# Reshaping a nanobody against a yeast Cx9C protein

A phenylalanine on a target helix lay at the heart of the binding site, where the nanobody's CDR1 and CDR3 loops met. The target was the IMS import disulfide relay-system CHCH-CHCH-like Cx9C domain-containing protein from Saccharomycetales. All structures and all gains or losses in binding were computed, and none was checked by experiment.

Target sequence: MDQTKPGFLDQFLLEDISRHCPHQFLSFHQCMTLPQPDPNQCFQQQVDLTKCIKTSVPSFAKIQNECFGKMQAYEACLKMNKSNTKSCSHELQNLRNCAFGTIDK

Starting nanobody: EVQLLESGGGEVQPGGSLRLSCAASGFTFRGSISSWYRQAPGKQREWVSVIFTDGRTEYAESVKGRFTISRDNAKNTLYLQMSSLRAEDTAVYYCAKTIFRDFQFVYYWGQGTLVTVKP

The predicted pose of the binder on its target:
């Protein structure tokens, strides 16, 4: 596997999610594509998808278990910087590095 | 930089057929999840069909057996073949693309193409 190409991790994760959680993904996607979605409007769909990813997507389960602290740091940074996600590039890189190490040993 | 452009809409008689196209620039349909949605006058946008990264397809019950989603990776184009059209299929049809980037889903939309089913 070529781990150094841009987008490899992103592509791998999307494929794994779509393989193991196709209905939960579709339900959430349909909800989120409404014009100006109310975050609370899609809360149940988000919960359902998150649960499926954590329980049924092997690559994500590994990342969640091995990179929990880095994932929490990235999520916290995104909440603090809602409209400027580039300010979280350090946290993203830490998470990405951990995730690469987890998926391809 | 990413753009999706639908085409192929128009007026058609009940029972007729149309093929919608969605040309993509700035990315490829390979490695993404691609969908069609529609919005009828006075109604909310609703899902029509999806094609997943591995080529599996799903359809809304209201169009199953009449519509076929496909893609041509060489032409970077998504298609919706519509047959046995009915008045209730009148809507603006949108293509959409979903990718995963930086641990987040990213959604792209086209501007829509109008399909009108009239006698």
């Amino acid at each position: 596997m070529d781990q150094t190409k841009p987008g490899f991790l992103d592509q791998f994760l999307l494929e794994d999610i779509s393989r193991h959680c196709p209905h939960q993904f579709l339900s959430f996607h349909q909800c989120m594509t409404l014009p100006q979605p109310d975050p609370n409007q899609c809360f149940q769909q988000q919960v359902d998808l998150t649960k499926c990813i954590k329980t049924s997507v092997p690559s994500f389960a590994k990342i969640q278990n091995e990179c929990f602290g880095k994932m929490q740091a990235y999520e916290a940074c995104l909440k603090m910087n809602k409209s400027n996600t580039k300010s979280c590039s350090h946290e993203l890189q830490n998470l990405r590095n951990c995730a690469f190490g987890t998926i391809d040993k | 930089e990413v753009q999706l452009l639908e085409s192929g809409g128009g007026e058609v008689q009940p029972g007729g057929s149309l093929r919608l196209s969605c040309a993509a620039s700035g990315f490829t349909f390979r490695g993404s999840i691609s969908s069609w949605y529609r919005q009828a006058p006075g109604k909310q946008r609703e899902w029509v069909s999806v094609i997943f990264t591995d080529g599996r397809t799903e359809y809304a019950e209201s169009v199953k057996g009449r519509f076929t989603i496909s893609r041509d990776n060489a032409k970077n184009t998504l298609y919706l073949q519509m047959s046995s059209l009915r008045a209730e299929d009148t809507a603006v049809y949108y293509c959409a693309k979903t990718i995963f980037r930086d641990f987040q889903f990213v959604y792209y939309w086209g501007q829509g193409t109008l399909v009108t089913v009239k006698p």

That phenylalanine was target Phe25, contacted by binder Ile33, Thr98 and Phe105. Numbering ran sequentially along each chain, without an antibody scheme. Each candidate was built from, and compared with, the best design so far, called the parent sequence.

## The loops near the target's N-terminal stretch

The first candidate combined Phe29Leu in CDR1 with Ile99Val in CDR3, and its predicted effect was neutral. Binder position 29 had no steady target contact in either form, and position 99 only grazed target Leu14 before and after. Trimming such peripheral side chains apparently cost little, and neither swap was kept.

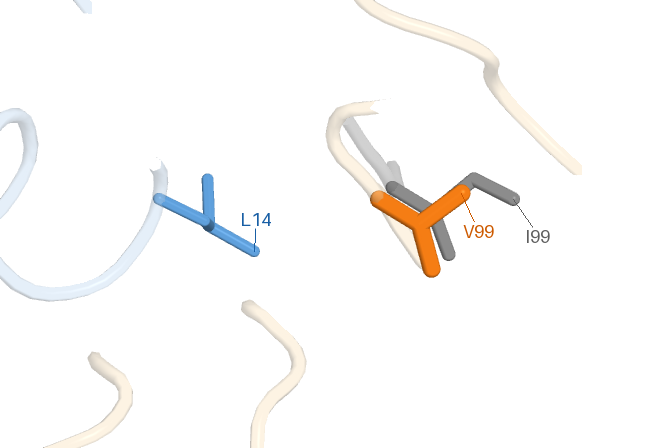
Ile99Val beside target Leu14, with the old side chain in gray, the new one in orange and the target in blue. Each close-up shows one of several predicted models, with close polar atoms joined by dashes; a bond that most other predictions lack is treated as absent in the text.

Arg101Leu, in CDR3, also left predicted binding about the same. The arginine had brushed target Asp10, whereas leucine rested against target Thr4 and Pro6. Contacts appeared elsewhere too, including binder Ile99 with target Pro6, but the extra packing brought no clear benefit and the parent sequence stayed.

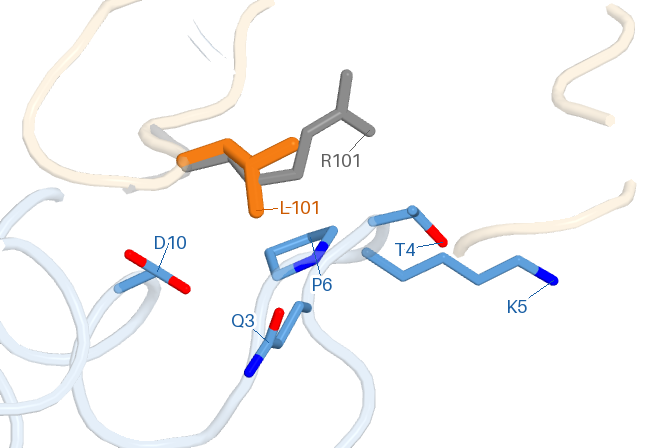
Arg101Leu with target Gln3, Thr4, Lys5, Pro6 and Asp10.

## CDR2 and the surface around target Pro22

With Phe52Leu in CDR2, the nanobody was predicted to bind worse. Phenylalanine had lain against target Pro22, while the leucine candidate could not be placed reliably and was dropped. Aromatic rings pack well against proline, so losing that flat face was a plausible cause.

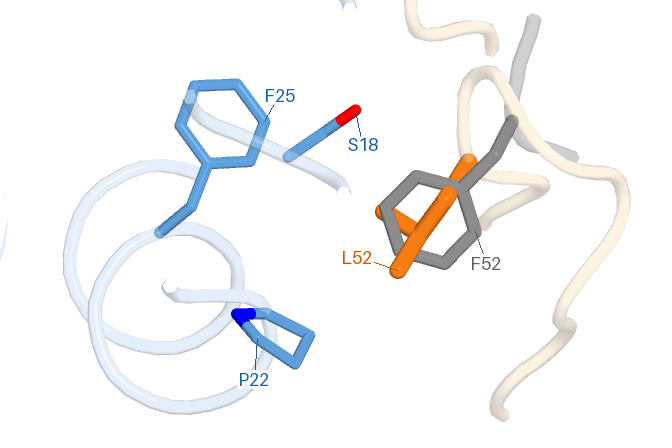
Phe52Leu with target Ser18, Pro22 and Phe25.

Phe52Trp together with Arg101Leu had a positive predicted effect. Tryptophan kept the contact with target Pro22 and spread over Ser18, Phe25 and Leu26. Binder Leu101 lay along target Thr4, Lys5 and Pro6, and binder Phe27 and Ile99 also reached that proline. Because Arg101Leu alone had been neutral, the broader ring was the likelier source of the gain, although the swaps may have cooperated. Both entered the parent sequence.

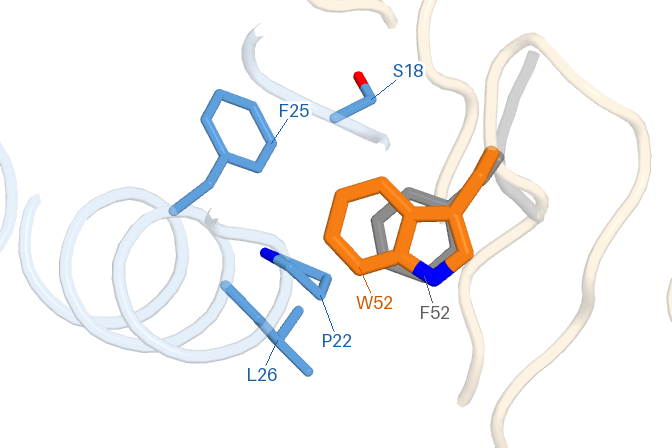
Phe52Trp with target Ser18, Pro22, Phe25 and Leu26.

## Charged side chains in CDR3 and CDR2

Reversing a CDR3 charge with Asp102Arg made no clear difference to predicted binding and was not adopted. Aspartate had formed a salt bridge with target Arg96 but sat near the like charge of target Asp10. Arginine gave up both, along with a backbone hydrogen bond to Asp10, while still contacting target Tyr74 and Leu92. Lost attraction and relieved repulsion may have cancelled out.

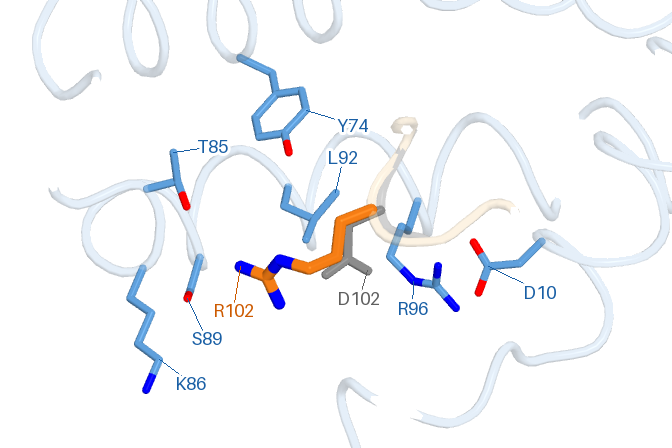
Asp102Arg with target residues including Asp10, Tyr74, Leu92 and Arg96.

The CDR2 swap Arg56Gln was likewise neutral in the model. Arginine's hydrogen bond to the backbone of target Ser18 disappeared, and glutamine found no steady partner. That bond seemed to contribute little, perhaps because water could replace it. The parent sequence retained arginine.

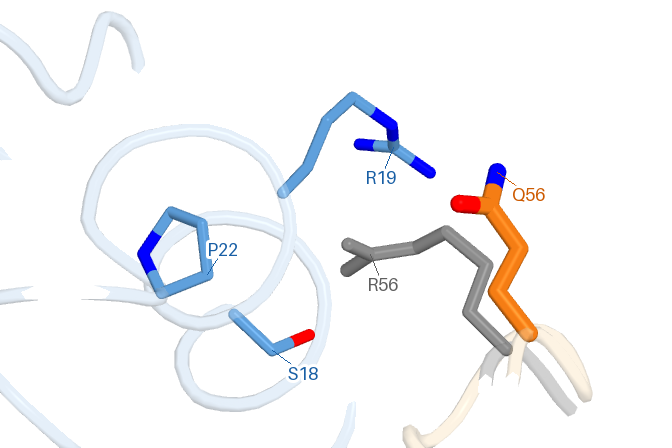
Arg56Gln with target Ser18, Arg19 and Pro22.

## Along the target helix from Leu9 to Ile17

A candidate carrying Leu101Gly and Phe103Ile in CDR3 was predicted to bind far worse and was discarded. Binder Leu101 had covered target Thr4 to Pro6, and Phe103 had nestled among target Leu9, Leu13, Phe60, Tyr74, Leu92 and Leu95. No dependable arrangement emerged afterward. Glycine may have loosened the loop, or isoleucine may have underfilled the pocket, but the pairing could not separate these effects.

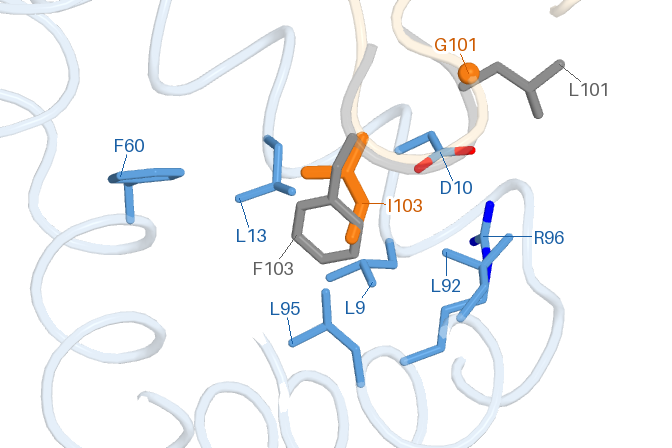
Phe103Ile and Leu101Gly with target residues including Leu9, Leu13, Phe60, Leu92 and Leu95.

Gly31His, in CDR1, made the nanobody more likely to bind, by the model. Glycine had scarcely reached target Leu14, whereas histidine packed against target Gln11 and formed a hydrogen bond with it. A polar ring probably suited this polar neighbor, which glycine had no side chain to engage. His31 joined the parent sequence.

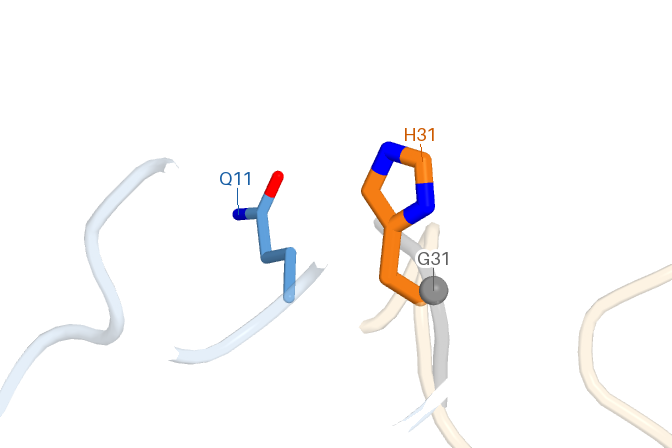
Gly31His with target Gln11.

The predicted effect of Phe105Ile in CDR3 was strongly negative, and the swap was rejected. Phenylalanine had spanned target Ile17, Phe25, Leu49 and Ile53, but isoleucine reached only Phe25. Although also hydrophobic, the shorter, branched side chain apparently could not bridge this patch.

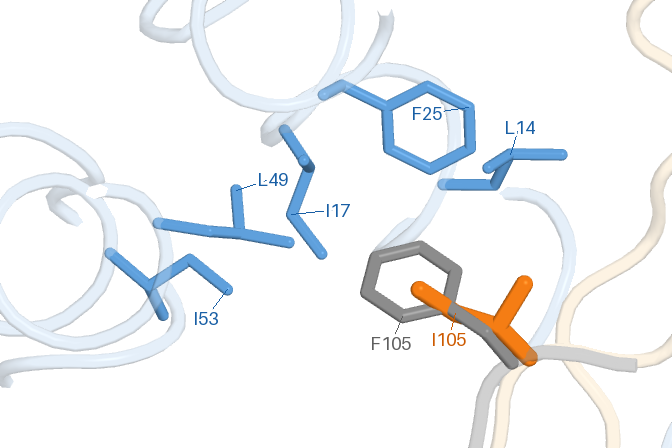
Phe105Ile with target Leu14, Ile17, Phe25, Leu49 and Ile53.

Combining His31Gly in CDR1 with Trp52Leu in CDR2 made binding far less likely, by the model. The swaps removed the histidine at target Gln11 and the ring over target Ser18, Pro22, Phe25 and Leu26, and no trustworthy complex resulted. Their shares of the loss were unknown, though its direction agreed with earlier results at both positions. Neither was carried forward.

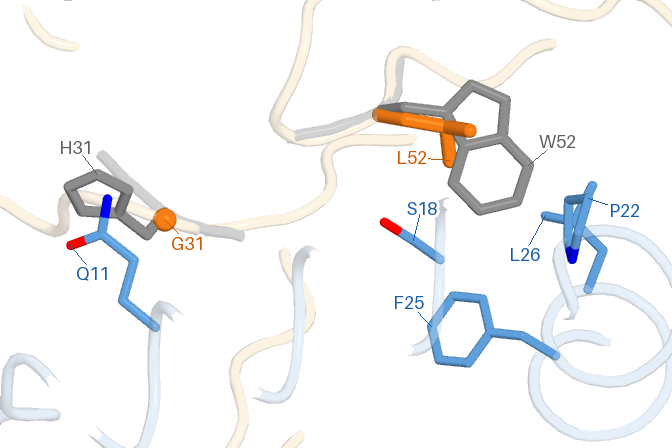
Trp52Leu and His31Gly with target Gln11, Ser18, Pro22, Phe25 and Leu26.

## CDR3 around target Leu13

Phe103Met was predicted to bind much worse and was set aside. In this parent sequence, the ring contacted target Leu9, Leu13 and Leu95. Methionine lost Leu9 but kept the others, touched target Tyr74 and made a backbone hydrogen bond to target Asp10. Those contacts did not explain so large a drop, though a flexible chain may have filled the pocket less well than a rigid ring.

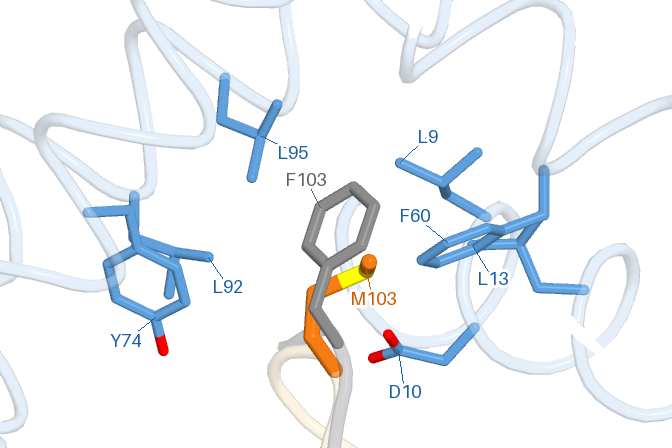
Phe103Met with target residues including Leu9, Asp10, Leu13, Tyr74 and Leu95.

For Phe100Gly, the predicted effect was also sharply negative. Phenylalanine had pressed against target Leu13, Leu14 and Ile17, while glycine merely skimmed target Asp10 and Leu14. The swap probably uncovered a hydrophobic helix face and may have made the loop floppier, so Phe100 stayed.

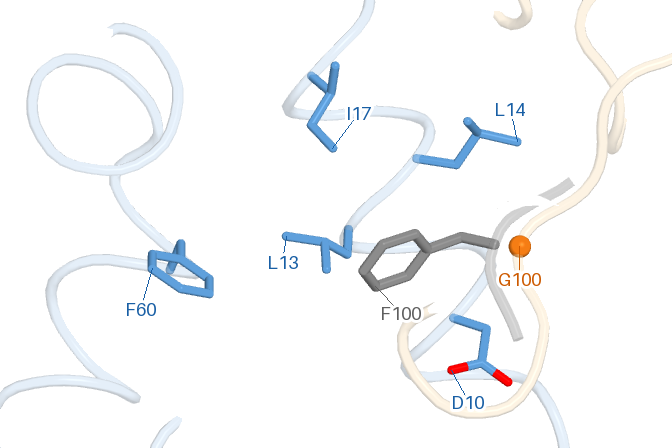
Phe100Gly with target Asp10, Leu13, Leu14, Ile17 and Phe60.

Phe103Gln and Tyr107Val, both in CDR3, gave a candidate predicted to bind far worse, which was not kept. Glutamine contacted target Phe60 in place of the pocket leucines, and neighboring binder Asp102 lost its links to target Tyr74, Leu92 and Arg96. Valine still touched target His29, as tyrosine had. A polar amide plausibly fitted the oily pocket poorly, but the valine could also have contributed.

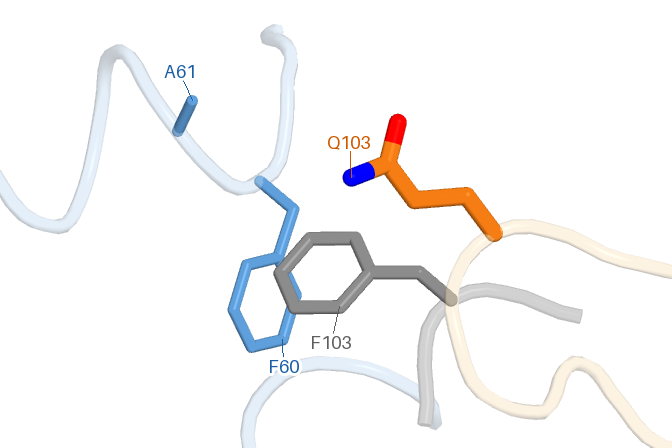
Phe103Gln with target Phe60 and Ala61, the old binder overlaid on the new pose.

## The target's N-terminal tail

With Leu101Tyr in CDR3, predicted binding worsened, and leucine was retained. Leucine had contacted target Thr4 in this parent sequence. Tyrosine lay against target Asp2, Gln3, Lys5 and Pro6 and hydrogen-bonded to the Asp2 backbone. However, binder Asp102 lost its backbone hydrogen bond to target Tyr74, suggesting that engaging a possibly mobile tail had disturbed the loop's seating.

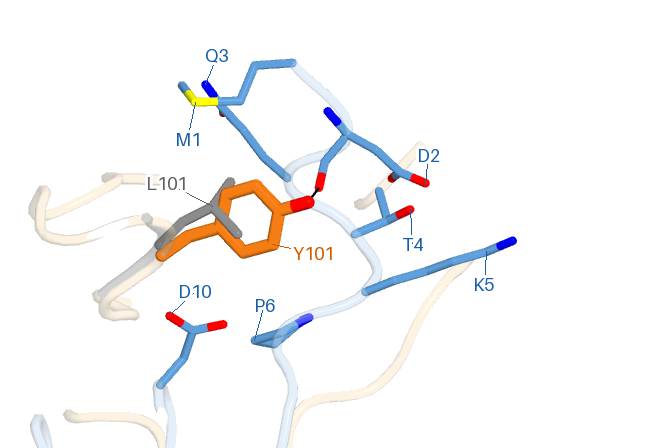
Leu101Tyr with target Met1 through Pro6 and Asp10.

## The target helix from His23 to His29

Tyr107Phe, in CDR3, was predicted to bind far better and was taken into the parent sequence. Tyrosine had contacted target His29, while phenylalanine also reached target Phe25 and Phe28. Binder Trp109 gained contact with His29, although binder Val50 and Trp52 lost target Leu26. Removing the hydroxyl probably let the ring settle among the target's aromatics without the cost of burying a polar group.

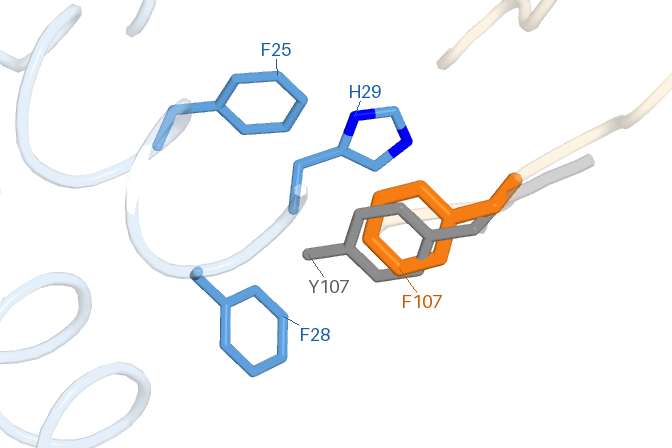
Tyr107Phe with target Phe25, Phe28 and His29.

Glu58His, in CDR2, left the nanobody about as likely to bind, by the model. Glutamate had only brushed target His23 and Leu26, and histidine made no lasting contact. This position appeared to matter little, and the swap was not kept.

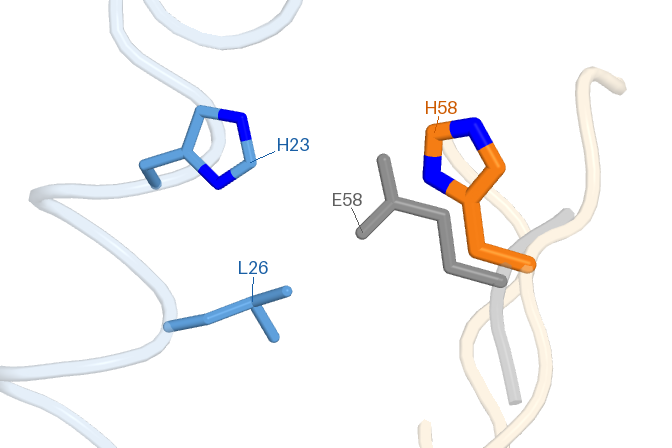
Glu58His with target His23 and Leu26.

## The whole interface

The best design carried Gly31His, Phe52Trp, Arg101Leu and Tyr107Phe. It was predicted to bind far better than the starting nanobody, with a confidently modelled interface.

Final sequence: EVQLLESGGGEVQPGGSLRLSCAASGFTFRHSISSWYRQAPGKQREWVSVIWTDGRTEYAESVKGRFTISRDNAKNTLYLQMSSLRAEDTAVYYCAKTIFLDFQFVFYWGQGTLVTVKP

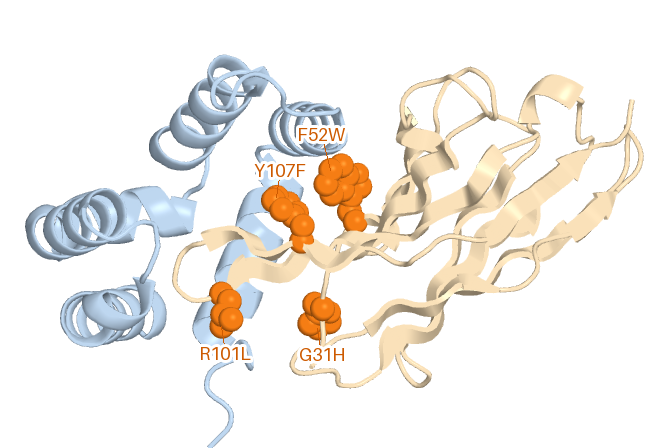
The final complex, with the target in pale blue, the binder in pale orange and side chains that differ from the start as orange spheres.

Overall, the predictions favored aromatic rings on this target's hydrophobic helix faces. In CDR3, that meant Phe100 against target Leu13, Leu14 and Ile17, Phe103 in the leucine-rich pocket, Phe105 bridging target Ile17, Phe25, Leu49 and Ile53, and a hydroxyl-free Phe107 beside target Phe25, Phe28 and His29. They also favored a broad tryptophan at binder position 52, over target Pro22, and histidine at position 31, beside target Gln11.

The swaps tried at binder positions 29, 56, 58, 99 and 102 made little predicted difference, while position 101 accepted arginine or leucine better than tyrosine. The changes to avoid, by these predictions, were those trading an interface ring for a smaller or more flexible side chain, even a hydrophobic one.